# Minibinder mutations against ribosomal protein uL18

The target was large ribosomal subunit protein uL18 from Bacteria candidate phyla.

Target sequence: MKQRTKQALRKRRQQRIRAKISGSEIRPRIAVFRSHQHLYVQFIDDTKGQTLVSASDKELENGTPIEKARQLGLIAAKKAQEKHIAQAVFDRSGYAYHGRVKAIAEGIREGGLQV

Starting binder sequence: QLDEEDREMLEMARDILEDAEKPDENTLRFLWDLVRGHGYNFESFSEMLEFFYEQGLISEEELFQQ

Predicted starting complex, target first:
């Protein structure tokens, strides 16, 4: 880090990194990244800066994009349950709630998490 | 330290960086969450990108064109 005060003038840009929705160990934040080809998900404990679950649809070969997104949600939910997670909060920033993003959320609920 | 969980995290980061073509702020924030979740706590995206370069996930050209 630079030893001069210019770091203080840059703090507002650095604050953009922080999540606006906060997750916890018992109710982690669900973050999604969607590319043209693939969907990625994390369950995050923001109080400890810890990713509790991460998964993607890259190894899912069968199904439409919607079906694979649902399967990914089921997989992520099962992984969360192995860590005794029963609920989560969906981070909607970045994507409209439809299509693959809606399907993964539905899969997570079907997997048994209260979202 | 690069245990098996760190290696798996870096493989996912590599996949995302390759898949995104042009990482935007949403992509960089998702990656920041991912690396932070494994103990790599950066104060800026530039620091995170330097880390990715050190791990072989991006080229020197990609690092310095940001």
């Amino acid at each position: 880090m630079k030893q001069r005060t210019k770091q203080a003038l840059r703090k507002r840009r650095q604050q953009r990194i922080r999540a606006k929705i906060s997750g916890s160990e018992i109710r982690p934040r669900i973050a999604v990244f969607r590319s043209h080809q693939h969907l990625y998900v994390q369950f995050i404990d923001d109080t400890k800066g810890q990713t509790l679950v991460s998964a993607s649809d890259k190894e899912l070969e069968n199904g439409t994009p919607i079906e694979k997104a649902r399967q990914l949600g089921l997989i992520a939910a099962k992984k969360a349950q192995e860590k005794h997670i029963a609920q989560a909060v969906f981070d909607r920033s970045g994507y409209a709630y439809h299509g693959r993003v809606k399907a993964i959320a539905e899969g997570i609920r079907e997997g048994g998490l209260q979202v | 330290q690069l245990d098996e969980e760190d290696r798996e995290m870096l493989e996912m980061a590599r996949d995302i960086l390759e898949d995104a073509e042009k990482p935007d702020e949403n992509t960089l924030r998702f990656l920041w969450d991912l690396v932070r979740g494994h103990g790599y706590n950066f104060e800026s995206f530039s620091e995170m990108l330097e880390f990715f370069y050190e791990q072989g996930l991006i080229s020197e050209e990609e690092l310095f064109q940001q």

All structures and binding outcomes reported here were computed, not measured.

## 1. R29Q and F30H

R29Q with F30H greatly weakened predicted affinity. In helix 2 of the starting binder, R29 had hydrogen-bonded to the backbone of target R18. Binder F30 had packed against the target's strand residues A31, V32, F33, Y40, V41 and Q42, also hydrogen-bonding to Q42 through its backbone. The variant could not be docked reliably, possibly because the smaller, more polar histidine suited this largely hydrophobic patch poorly. The starting design remained the incumbent.

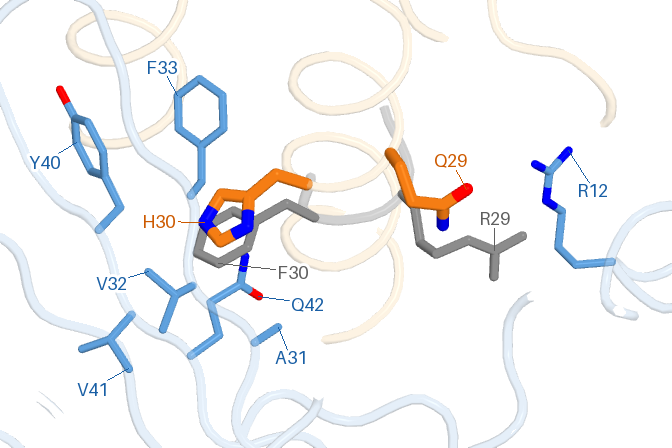
F30H and R29Q with target residues including V32, F33, Y40 and Q42; in the close-ups, old side chains are gray, new ones orange and target residues blue. Throughout, dashed lines are the polar contacts of just the one model drawn; the discussion ignores those that don't recur across predictions.

## 2. F45Y

F45Y probably made little difference to binding, as modelled. Binder F45, in helix 3, had rested against target I17, whereas the tyrosine found no stable partner and the pose shifted. That contact therefore appeared dispensable. The mutation was not kept.

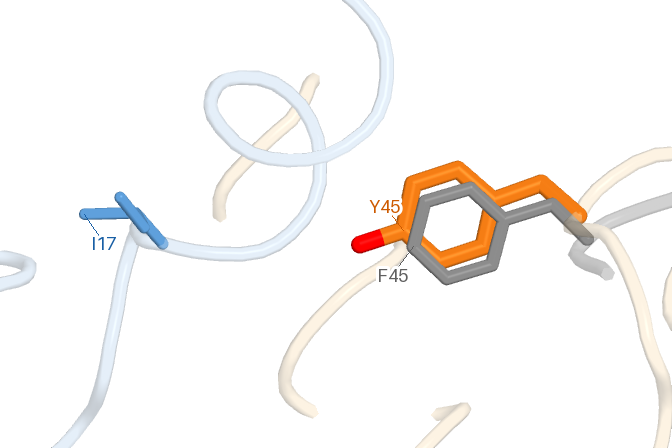
F45Y with target I17.

## 3. E25K and F30M

As a result of E25K and F30M, predicted affinity fell sharply, and no reliable complex emerged. Binder E25, in helix 2, had made no lasting contact, so suspicion fell mainly on the loss of F30. Methionine is hydrophobic but lacks a flat, rigid ring to lay against the target's strands. The accompanying charge reversal may also have contributed, and both mutations were discarded.

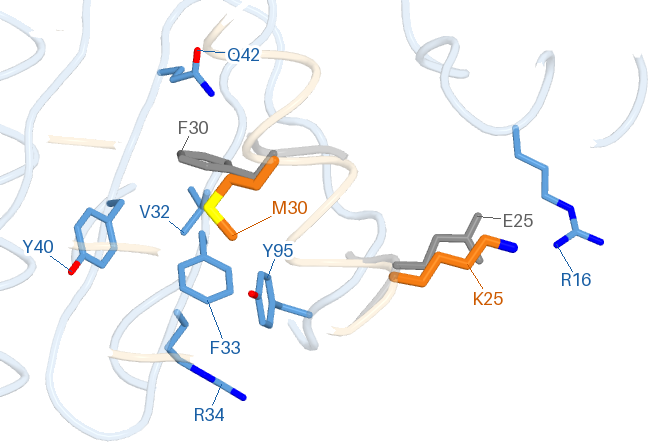
F30M and E25K overlaid on the earlier design's pose, with target residues including V32, F33, Y40 and Q42.

## 4. D33L and E47K

The D33L/E47K variant was predicted to bind far worse and was rejected. Binder D33, in helix 2, had formed a salt bridge with target R29 and packed against target I44, although it also lay near the like-charged target D46. Binder E47, in helix 3, had only grazed target M1. The variant had no dependable pose. Losing the salt bridge was a plausible cause, but the two mutations were not separated.

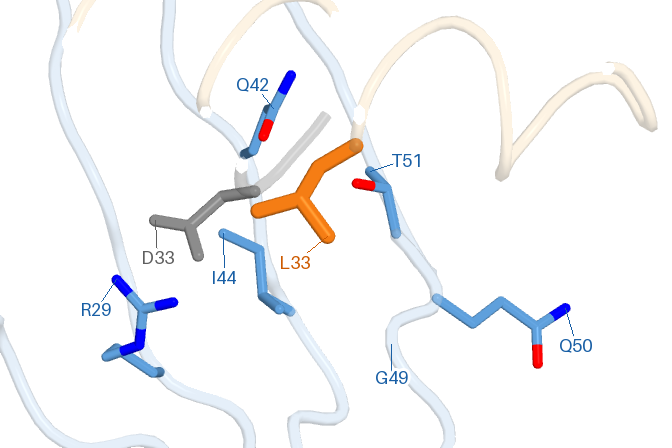
D33L with target residues including R29, Q42 and I44.

## 5. N26R and E47D

For N26R with E47D, the predicted effect on binding was unfavorable. At binder position 26 in helix 2, arginine gave up the asparagine's hydrogen bond to target Y95, instead packing against target G94 and hydrogen-bonding to its backbone. The shorter binder D47 lost the marginal contact with target M1. The exchange along the target's loop may have been a poor one, though either mutation could have been responsible. Neither was kept.

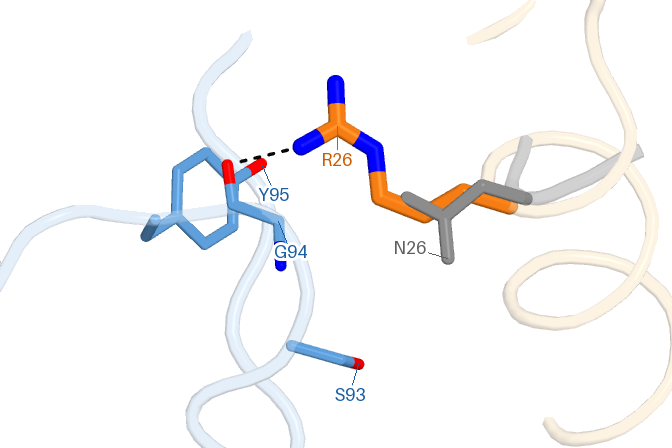
N26R with target S93, G94 and Y95, the old binder overlaid on the new pose.

## 6. D15G and F30H

D15G with F30H severely weakened predicted affinity, leaving no trustworthy pose and the incumbent unchanged. Binder D15, in helix 1, had packed against target K58 and formed a salt bridge with it. Glycine removes that side chain and tends to destabilize helices. However, F30H was shared with round 1, which pointed to the loss of the phenylalanine as a common cause.

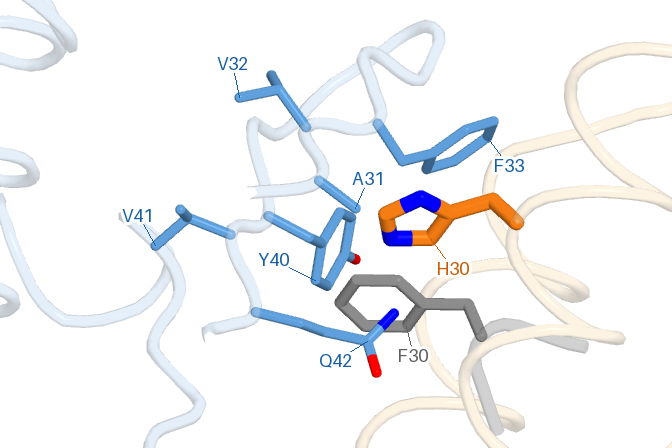
F30H with target A31, V32, F33, Y40, V41 and Q42.

## 7. T27A

T27A probably improved binding, according to the prediction, and the variant became the incumbent. Both threonine and alanine at this helix 2 position packed against target F33, but the pose shifted. Binder N26 now also reached target F33, and binder H38 met target T51. Binder W32 left target I17 and binder R36 left target G49, while binder D33 moved away from the like charge of target D46. The smaller, helix-favoring alanine may have let the helix settle better against the aromatic ring.

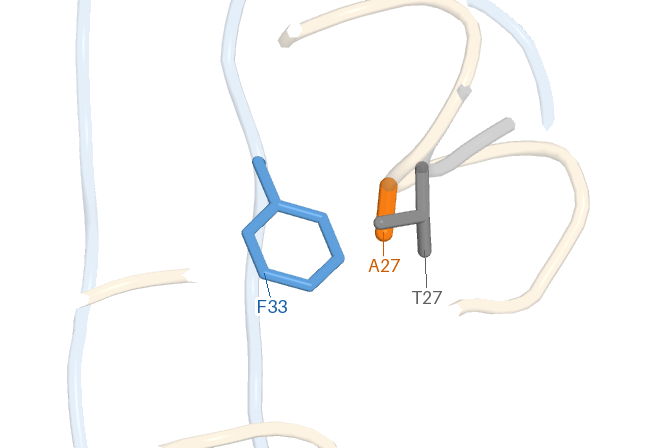
T27A with target F33.

## 8. E5A and A20I

As a result of E5A and A20I, predicted affinity increased, and both were carried forward. Binder position 5, in helix 1, had no consistent contact before or after. In the loop following that helix, A20 had also lacked a partner, but the longer isoleucine reached target F33. This added hydrophobic packing was the likelier source of the gain, although it was not tested alone.

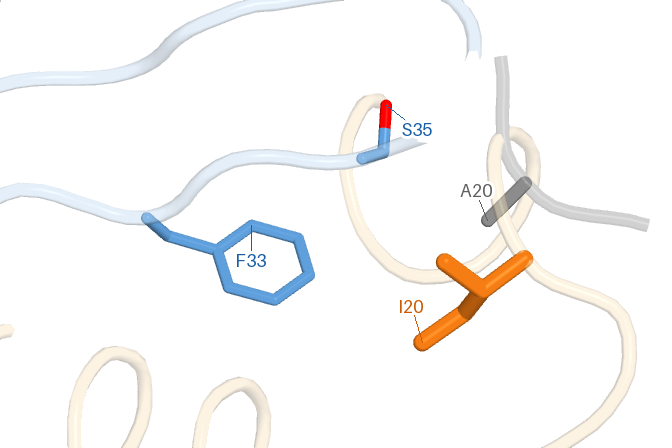
A20I with target F33 and S35.

## 9. D15S

The D15S variant was predicted to bind about as well as the incumbent and was not adopted. Binder S15 replaced the salt bridge to target K58 with a hydrogen bond and still packed against that residue. It also packed against target Y40, hydrogen-bonding to it through both side chain and backbone. These new contacts apparently offset the lost charge pair.

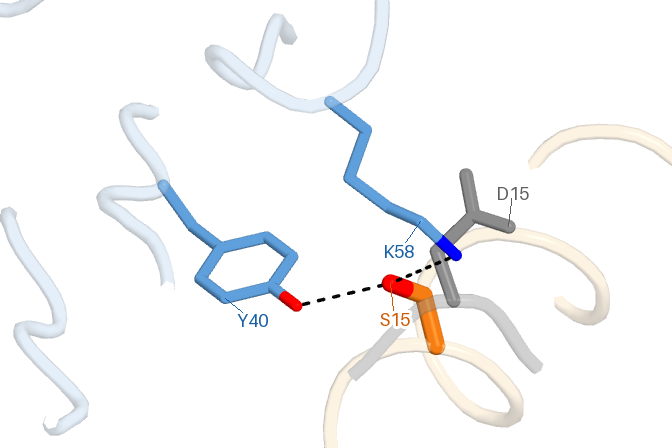
D15S with target Y40 and K58.

## 10. D19H and L34N

For D19H with L34N, the predicted effect was strongly unfavorable, and the pair was dropped. Binder D19, in helix 1, had hydrogen-bonded to target S35 and Y40 and packed against target H38. Binder L34, in helix 2, had packed against target Q42. The variant could not be placed with confidence. A bulkier ring may have disrupted the hydrogen bonds, or a polar amide may have replaced the leucine poorly.

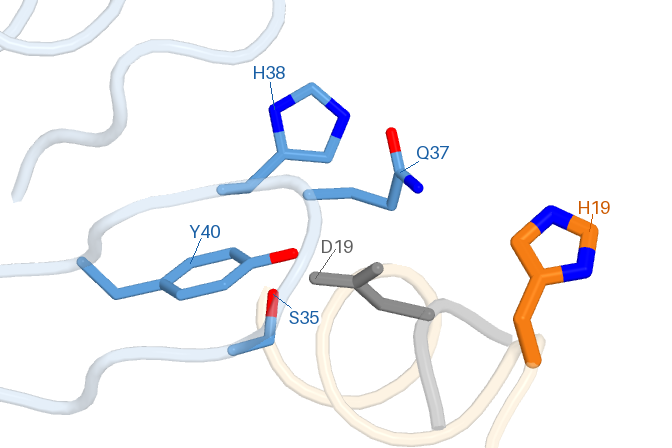
D19H overlaid on the earlier design's pose, with target S35, Q37, H38 and Y40.

## 11. F30N

F30N drastically weakened predicted affinity and was rejected. No credible pose remained once a small polar amide replaced the ring that had spanned target A31 to F33 and Y40 to Q42. As a single mutation, it showed that a change at binder position 30 was enough to undo the modelled complex, consistent with a need for a broad hydrophobic surface there.

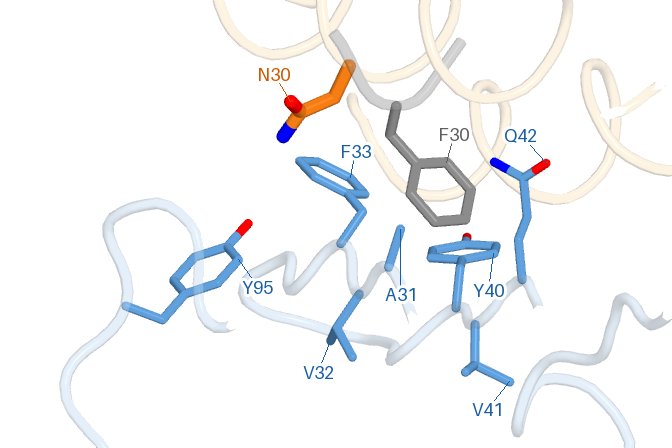
F30N overlaid on the earlier design's pose, with target residues including V32, F33, Y40 and Q42.

## 12. F30T and L34P

F30T with L34P probably impaired binding severely, as modelled, and gave no reliable pose. Threonine was presumably too small to cover the strand surface under binder F30. Proline removed the leucine that had packed against target Q42 and may also have distorted helix 2. The incumbent was retained.

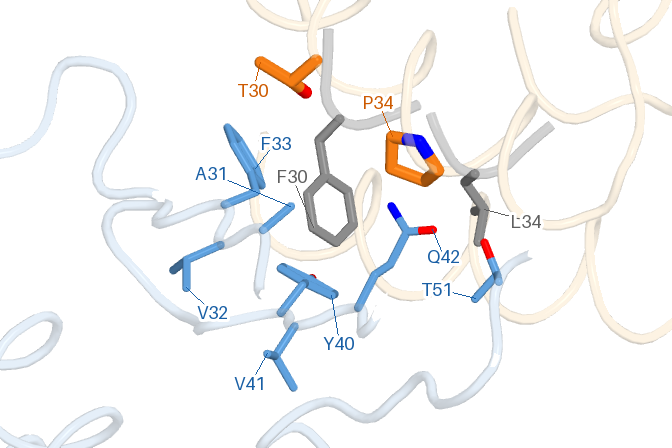
F30T and L34P overlaid on the earlier design's pose, with target residues including F33, Y40, Q42 and T51.

## 13. D19N

As a result of D19N, predicted affinity decreased, so the aspartate was retained. Binder N19 lost the hydrogen bonds to target S35 and Y40, only brushing those residues and target Q37 and H38. The pose shifted, and binder D15 gained packing and a hydrogen bond with target Y40, without making up the loss. Because the two side chains are similar in size, the carboxylate itself appeared to matter, probably as a strong acceptor for the target's hydroxyl groups.

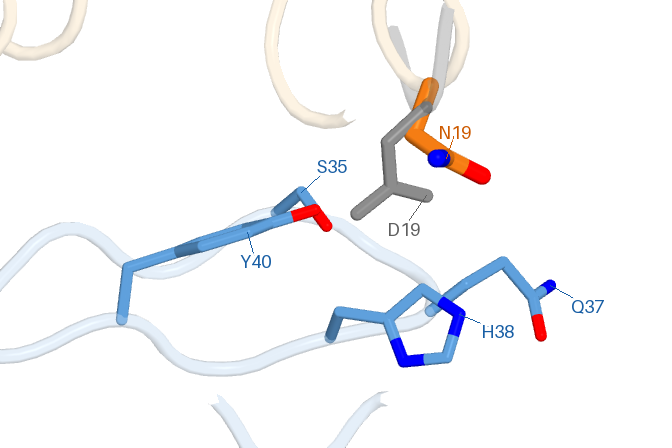
D19N with target S35, Q37, H38 and Y40.

## 14. D15S and L49F

The D15S/L49F variant was predicted to bind better and became the incumbent. Binder S15 made the same contacts with target Y40 and K58 as in round 9, while position 49, in helix 3, had no persistent target contact as either residue. The pose shifted, and binder R29 gained a hydrogen bond to target S93. Since D15S alone had been neutral, the gain seemed to require L49F, alone or in combination, perhaps through altered packing within the binder.

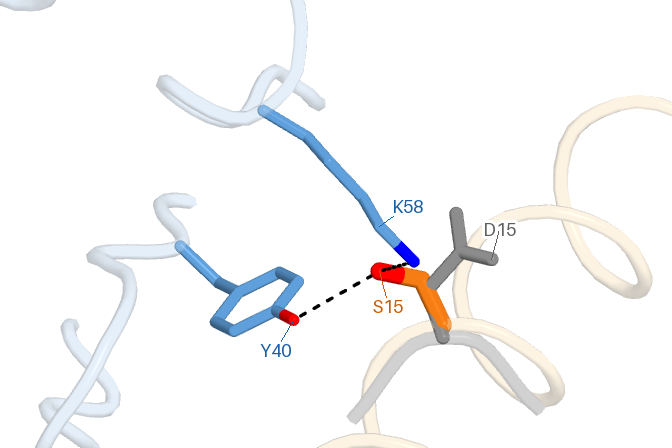
D15S with target Y40 and K58.

## 15. E62Q

For E62Q, the predicted effect on binding was neutral. Neither side chain at this position in the binder's helix 4 engaged the target, so removing the charge apparently mattered little. The mutation was not carried forward.

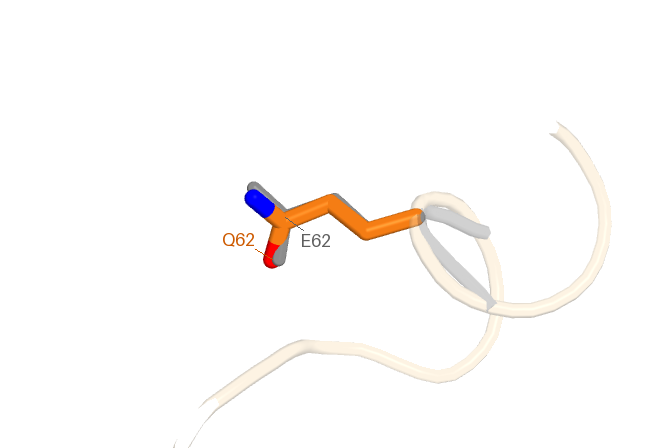
E62Q, with the old binder overlaid on the new pose and no target residue close enough to be drawn.

## 16. E21P

E21P improved predicted affinity and was kept in the new incumbent. Neither glutamate nor proline at this binder loop position made a lasting target contact, although the pose shifted. The contacts did not explain the gain. Proline may have stiffened the loop between helices 1 and 2, next to binder I20.

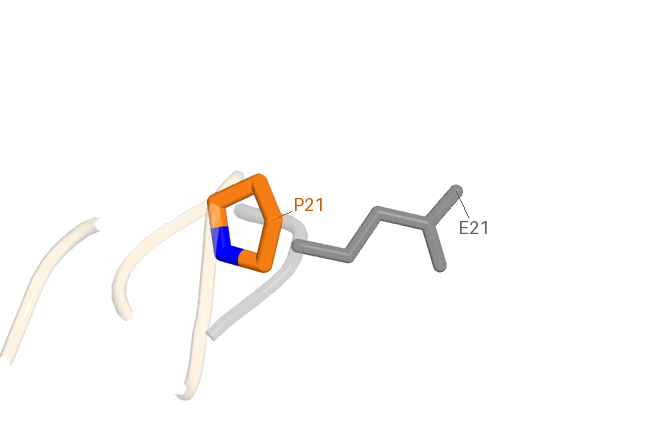
E21P, with no target residue close enough to be drawn.

## 17. D19T and L34H

D19T with L34H probably impaired binding greatly, by the prediction, and both were discarded. In the incumbent, binder D19 hydrogen-bonded to target S35, H38 and Y40, and binder L34 still packed against target Q42. The variant yielded no convincing pose. As in round 10, the carboxylate and the leucine were lost together, so their contributions could not be distinguished.

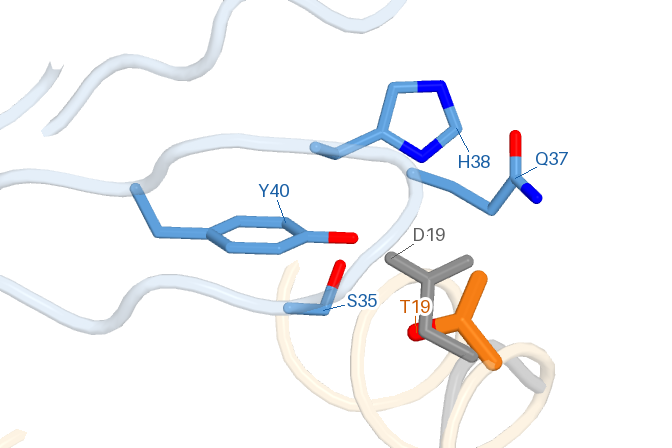
D19T overlaid on the earlier design's pose, with target S35, Q37, H38 and Y40.

## 18. L34R

As a result of L34R, predicted affinity dropped steeply, and the leucine was retained. Binder R34 still packed against target Q42 and added hydrogen bonds to target Q42 and S54, but the pose shifted. Binder S15 lost its backbone hydrogen bond to target Y40, binder E18 lost its salt bridge to target K58, and binder R36 approached the like-charged target R29. Binder N26 gained packing and a hydrogen bond at target G94. The new contacts apparently did not repay the disruption, suggesting that position 34 suited a compact, nonpolar, helix-compatible side chain.

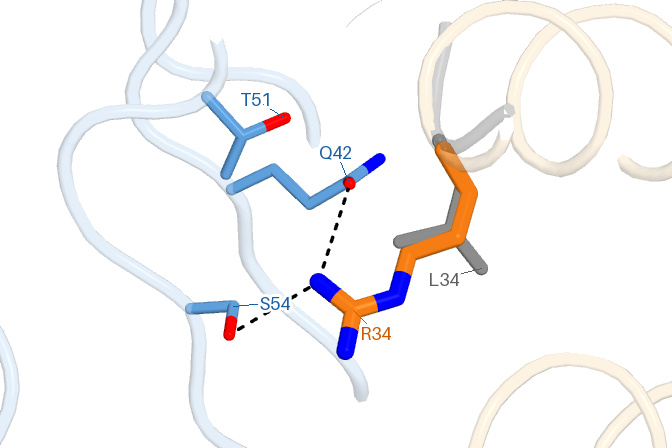
L34R with target Q42, T51 and S54, the old binder overlaid on the new pose.

## 19. S15D and F30H

The S15D/F30H variant was predicted to bind far worse, had no dependable pose and was rejected. S15D removed the binder serine that contacted target Y40 and K58, but aspartate had been tolerated there in earlier incumbents. F30H was thus the likelier cause, in line with every other replacement of that phenylalanine.

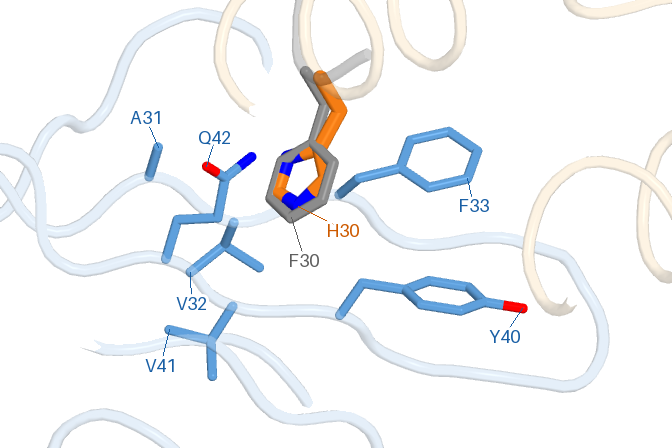
F30H with target A31, V32, F33, Y40, V41 and Q42.

## Final design and target requirements

The best design was the incumbent from round 16, carrying E5A, D15S, A20I, E21P, T27A and L49F. It was predicted to bind far better than the starting design, with a confidently modelled interface.

Final binder sequence: QLDEADREMLEMARSILEDIPKPDENALRFLWDLVRGHGYNFESFSEMFEFFYEQGLISEEELFQQ

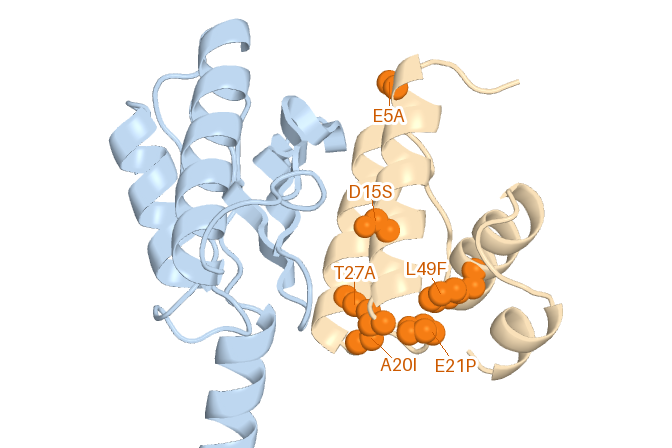
The final complex, with the target in pale blue, the binder in pale orange and side chains that differ from the start as orange spheres.

The predictions favored hydrophobic coverage of the target's strands, centered on binder F30. Around target F33, they favored a small alanine at binder position 27 and, less certainly, isoleucine at 20. Leucine was preferred at binder position 34, against target Q42. Binder M12 and I16 packed against target Y40, and binder G37 made a backbone hydrogen bond with target T51, but none was varied.

Among polar contacts, the predictions favored aspartate at binder position 19, facing target S35, H38 and Y40. Binder position 15 accepted serine or aspartate beside target K58. Binder D33, paired with target R29, and binder N26, beside target F33 and Y95, also appeared worth keeping, although each was changed only alongside another mutation. Outside the interface, proline at binder position 21 was favored, as was phenylalanine at 49 together with S15.

The changes to avoid were smaller, more polar or more flexible replacements for binder F30, loss of the carboxylate at 19, and polar, charged or helix-breaking residues at 34, even when these offered additional hydrogen bonds.